Substitutions in a nanobody against a ferredoxin domain protein

A tyrosine stands on a helix of the target, a (2Fe-2S) ferredoxin domain-containing protein from Eubacteriales, with a leucine, an arginine and a glutamate on successive turns. The starting nanobody is modelled against this helix and a neighboring strand. All structures and outcomes here come from computation, not from experiment.

Target sequence: MKFSVCVGSACHVKGSYNVLLTLRQLVEEYSLHDQVEVAQMFCDGECVEGVKVRIDDQEIVSLTGAGTRDFFFEKCGHLIEQQ

Starting nanobody: QVKLEESGGGLVQAGGSLRLSCAASGSTSSLDLMGWFRQAPGKEREFVADIIIANGRTYYADSVKGRFTIYRDNYKNTVYLQMNSLKPEDTAVYYCNAGSKKSNGVYWGQGTQVTVSS

Backbone model:
């Protein structure tokens, strides 16, 4: 599974590095380095609803810093349970 | 404030190697990551690699995995990008970037040109 977090100027104002670093911290906390990759990207879009995150080079969602932990467990919770 | 200064760009033949350097100065104690993006003519800027300052963990774009290595000098606020097995499609301006969660800071260098001839 791969998350690509937009760090463009519009998303920067919405807290892109808070989202990025929170996801990377959760991957470390649950030892998911071999199964979950968290990368940066430059999106060409507006970050009106939050920070844009691309999932597996396909789906794009919008996140806030506050919503990032719940998002991680929604997408990765099954990986934690298999340990 | 943080200033980033890139160096090491140049002209190299396909299959060759280059090492880029990015030196950070100023209020560097708040930095959480340093890394590299690149932008080829007519294309959007794309992620290349980054490194987490606290634990040294590295992340790479798929297009460069196995060919590029990012690493940090423990004695300086300097990050290096070792680029091996270079291809013409690696031709771009390479930008250093750095980020801080606490200060919500994003910093960019001025860029260094890498040109890979076939």

Residues are numbered sequentially along each chain, without an antibody scheme. Each mutant is built from and compared with the parent, the best design so far.

We begin with D50N in CDR2, where Asp50 forms a salt bridge with target Arg24 and a hydrogen bond with target Gln40. Relative to the parent, the substitution seems to disfavor complex formation in the model and is dropped. Asn50 hydrogen-bonds to both partners, so the lost charge pairing is the likely cost.

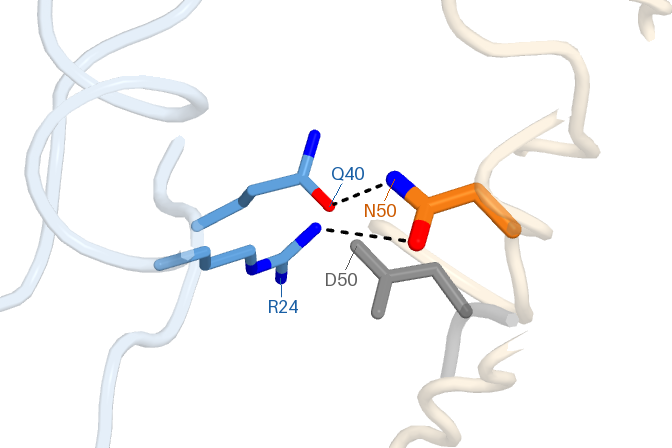
D50N beside target Arg24 and Gln40, with the old side chain gray, the new one orange and target residues blue. Here and below, any dashes link polar atoms that lie close in one sampled model; only those that persist from model to model count as bonds in the text.

I52Y enlarges a CDR2 residue that only grazes target Leu21 and Arg24. It is predicted to reduce affinity, and the parent stays. Tyr52 does rest against Leu21, so the contacts leave the loss unexplained.

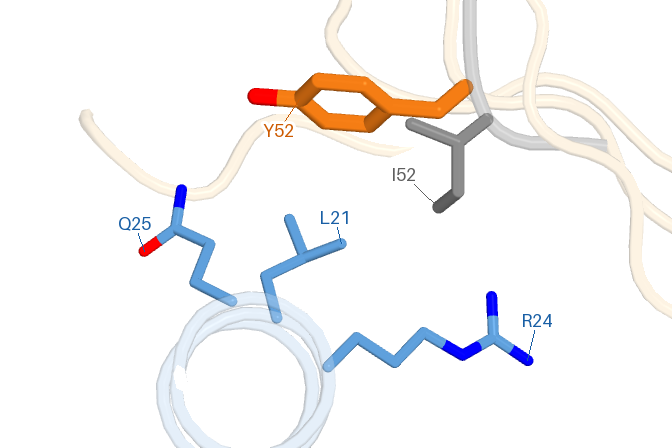
I52Y with target Leu21, Arg24 and Gln25.

In CDR1, L33Y replaces a leucine lying against target Tyr17 and Leu21. The calculation suggests much poorer binding. Tyr33 meets target Tyr17, Leu20 and Gln40 but leaves Leu21, and binder Asn97 loses its hydrogen bond to Tyr17. The ring is probably too large to fit without disturbing its neighbors.

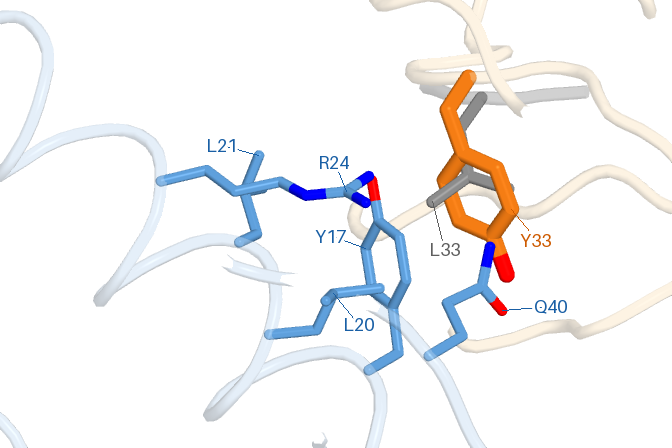
L33Y with target Tyr17, Leu20, Leu21 and Gln40.

Y59L exchanges a CDR2 tyrosine that leans on target Arg24. The computed outcome is positive for binding, and this mutant becomes the parent. Leu59 settles against Glu37 and Ala39 on the target strand, while binder Asn104 gains a hydrogen bond to the backbone of target Asn18. A smaller nonpolar side chain may suit the strand and let the nanobody seat itself differently.

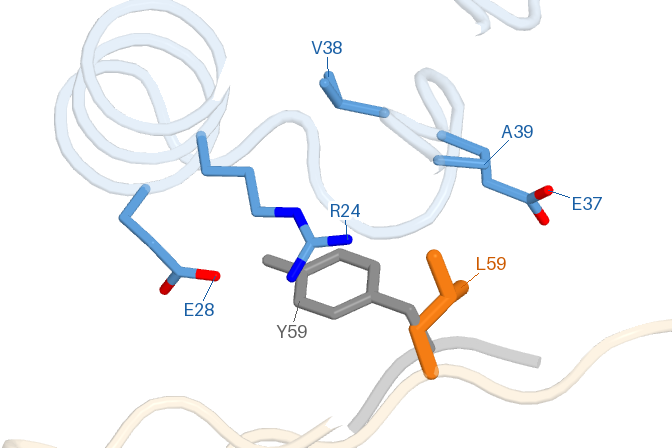
Y59L with target Arg24, Glu37 and Ala39.

G99F adds a ring in CDR3, where glycine scarcely reaches target Tyr17. The predicted effect on binding is roughly neutral, and glycine is kept. Phe99 covers target Tyr17 and Leu21, but binder Leu33 and Lys101 both lose Leu21, so new packing may simply replace old.

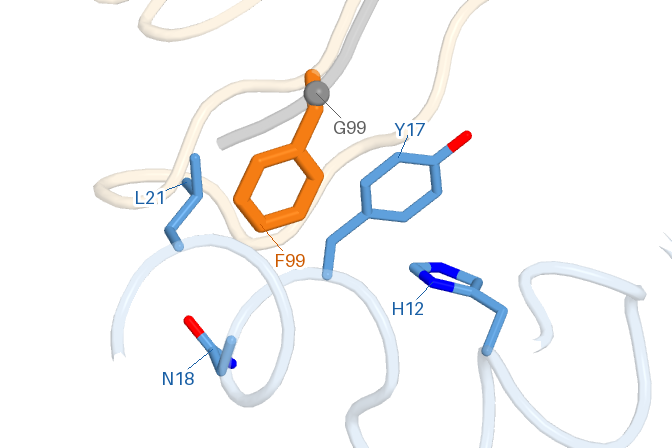
G99F with target Tyr17 and Leu21.

L33N puts a polar amide in place of the CDR1 leucine, which in this parent touches target Leu21. In the model it seems to strongly disfavor complex formation, and no reliable pose emerges. An amide is presumably a poor partner for this nonpolar patch.

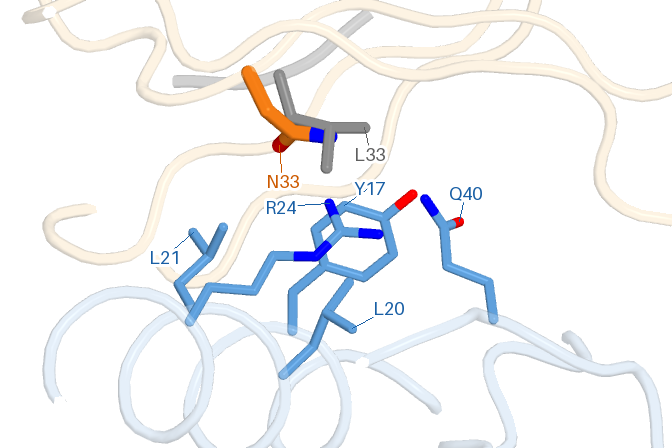
L33N with target Tyr17 and Leu21.

N97H and S100D come together in CDR3, where Asn97 hydrogen-bonds to target Tyr17 and Ser100 brushes target Tyr17 and Leu21. The pair is predicted to reduce affinity sharply. His97 bonds to target Tyr17 and Gln40, and Asp100 makes little contact, but binder Asn104 loses its bonds to the backbone of target Ser16 and Asn18. Either substitution could have shifted the loop.

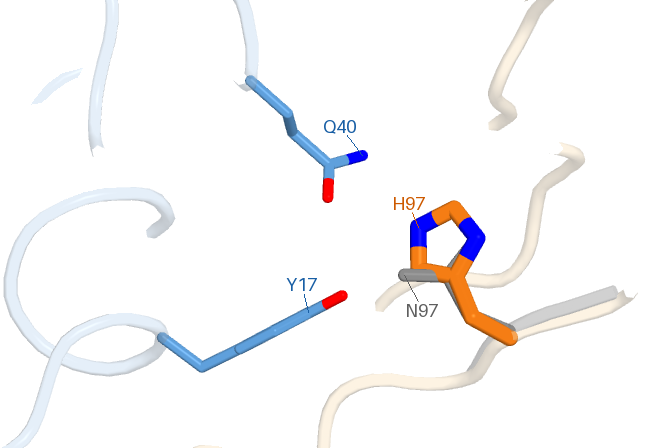
N97H with target Tyr17 and Gln40.

D50T removes the acid paired with target Arg24, while K101F replaces a CDR3 lysine that lies along target Leu21 and Thr22 and hydrogen-bonds to Gln25. Modelling the two suggests far poorer binding, with no dependable placement of the nanobody. Lost polar interactions are a plausible cause, though the blame cannot be divided.

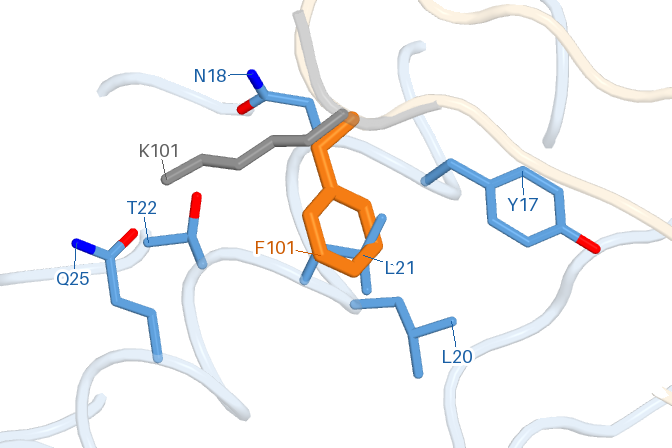
K101F, overlaid on the parent's pose, with target Leu21, Thr22 and Gln25.

N104P alters a CDR3 asparagine that hydrogen-bonds to the target backbone at His12, Ser16, Tyr17 and Asn18. The computed result is positive for binding, and Pro104 is carried forward. Proline gives up those bonds and only skims His12, so contacts do not explain the gain. Its ring restricts the backbone and may steady the loop.

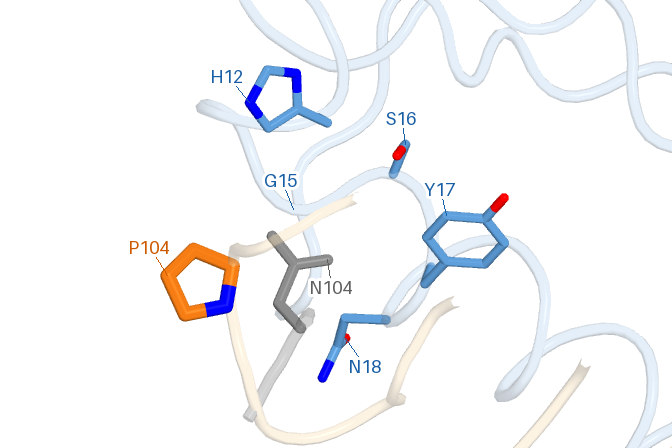
N104P with target His12, Ser16, Tyr17 and Asn18.

D32I changes a CDR1 residue resting on target Leu21, and the accompanying V106I enlarges a CDR3 residue against target His12 and Tyr17. Their predicted effect is highly unfavorable for binding. Both isoleucines keep these contacts and Ile106 adds target Val7, but binder Lys101 loses its hold on target Asn18, Leu21 and Thr22. Either substitution may displace that lysine.

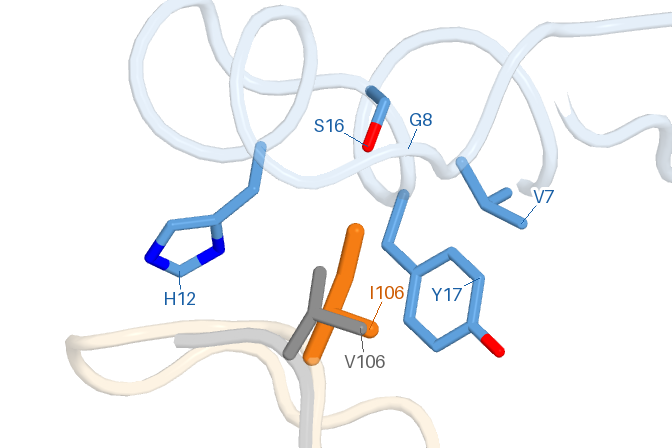
V106I with target Val7, His12 and Tyr17.

S100A removes the hydroxyl from the CDR3 serine near target Tyr17 and Leu21. It seems to leave modelled complex formation about the same, so serine stays. Alanine makes equally faint contact, suggesting that the hydroxyl contributes little.

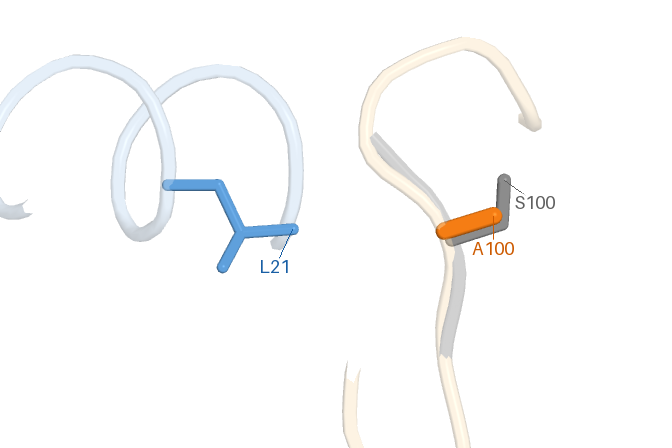
S100A with target Leu21.

L33I moves the branch point of the CDR1 side chain on target Tyr17 and Leu21, while V106G removes the CDR3 side chain on target His12 and Tyr17. Together they are predicted to enhance affinity, and both enter the parent. Ile33 keeps the leucine's partners, whereas Gly106 hardly reaches the target. Relief of crowding or a better nonpolar fit could be responsible, but neither substitution is tested alone.

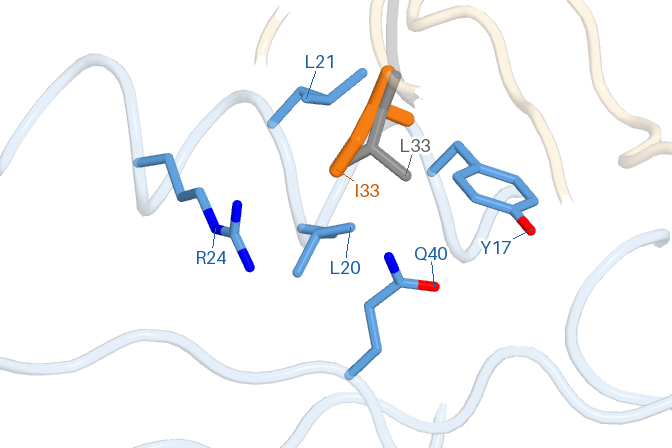
L33I with target Tyr17 and Leu21.

N55R lengthens a CDR2 residue just within reach of target Glu28. The calculation suggests poorer binding, and the parent stands. Arg55 does form a salt bridge with Glu28, but binder Arg57 already pairs with that acid, so another positive charge may cost more than it returns.

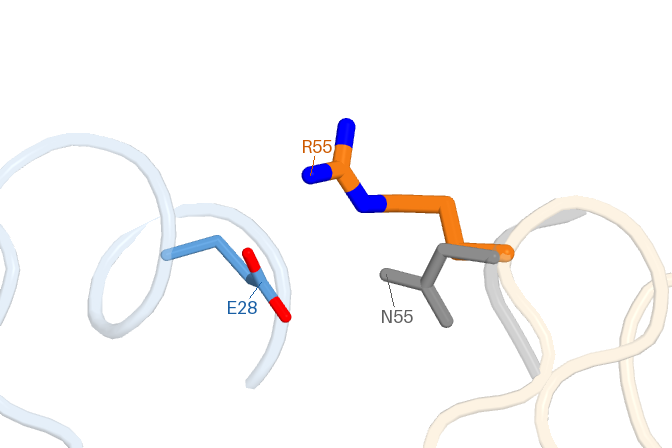
N55R with target Glu28.

I33L restores leucine against target Tyr17 and Leu21, and P104S replaces the proline that skims target His12, Val13 and Gly15. The computed outcome is essentially flat for binding, and neither is adopted. Leu33 retains Leu21 but not Tyr17, and Ser104 meets target Lys14. Both positions may be tolerant, or the effects may cancel.

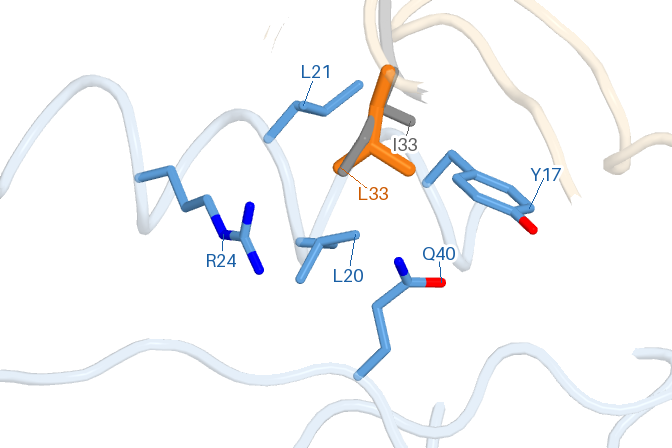
I33L with target Tyr17 and Leu21.

L59R brings a charge to the CDR2 position resting on target Glu37 and Ala39. The expected effect is very unfavorable for binding, and the pose becomes uncertain. Despite the nearby glutamate, arginine may be too long here or be repelled by target Arg24.

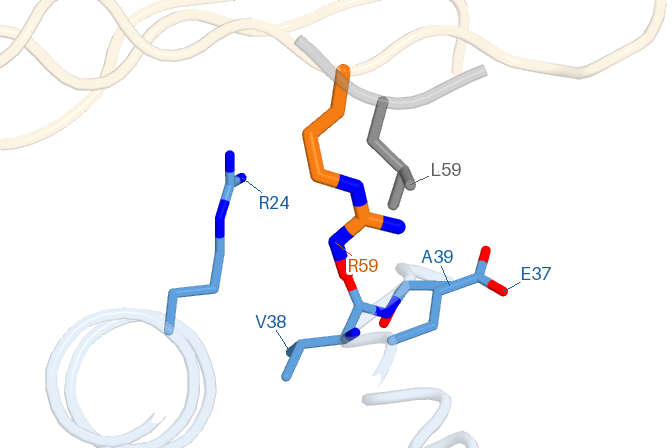
L59R with target Arg24, Glu37 and Ala39.

D50N is now combined with K101R, changing both the partner of target Arg24 and the lysine spanning target Asn18, Leu21, Thr22 and Gln25. Relative to the parent, the pair seems to strongly disfavor complex formation, and the model finds no convincing pose. D50N alone scores worse in the starting design, so it probably contributes, while the share of K101R is unknown.

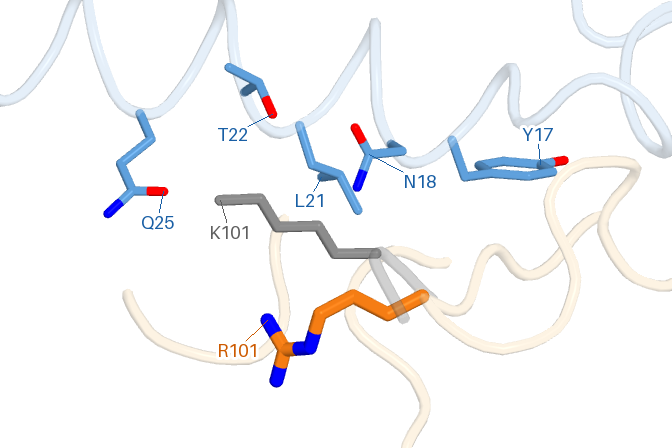
K101R, overlaid on the parent's pose, with target Asn18, Leu21, Thr22 and Gln25.

S100R places a long, charged side chain where serine lightly touches target Tyr17 and Leu21. It is predicted to reduce affinity greatly and yields no trustworthy pose. Given that alanine is tolerated and the mutant containing aspartate fares badly, this position probably needs a small, uncharged residue.

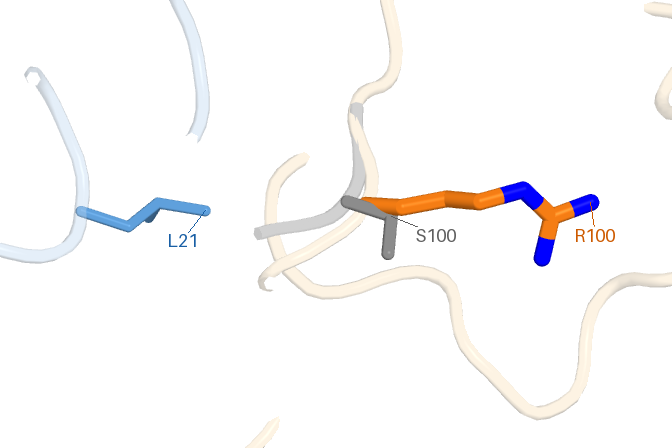
S100R with target Leu21.

The best design carries L33I, Y59L, N104P and V106G. It is predicted to bind far better than the starting nanobody, and its interface is modelled with confidence.

Final nanobody: QVKLEESGGGLVQAGGSLRLSCAASGSTSSLDIMGWFRQAPGKEREFVADIIIANGRTLYADSVKGRFTIYRDNYKNTVYLQMNSLKPEDTAVYYCNAGSKKSPGGYWGQGTQVTVSS

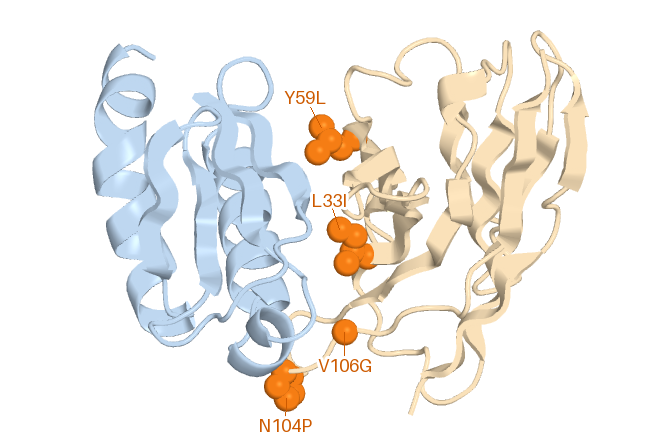
The final complex, with the target pale blue, the nanobody pale orange and side chains that differ from the start as orange spheres.

The predictions favor a binder that matches the target helix turn by turn. Target Tyr17 and Leu21 take an aliphatic isoleucine or leucine at binder position 33, with binder Asn97 hydrogen-bonding to the tyrosine and Lys101 stretching from target Asn18 to Gln25. Farther along, binder Asp50 pairs with target Arg24, and binder Arg57 with target Glu28. The target strand prefers leucine at binder position 59. Framework residues Phe37, Arg45, Phe47 and Trp108 cover the area around target Val7, Gln40 and Phe42, although they, like Arg57, are never varied.

In CDR3, the predictions favor a small residue at 100, proline over asparagine at 104, and glycine at 106 when paired with Ile33. They argue against neutralizing Asp50, placing tyrosine or asparagine at 33 or tyrosine at 52, and introducing arginine at 55, 59 or 100. On this surface, an added contact is no assurance of better predicted binding, especially when it displaces an existing one.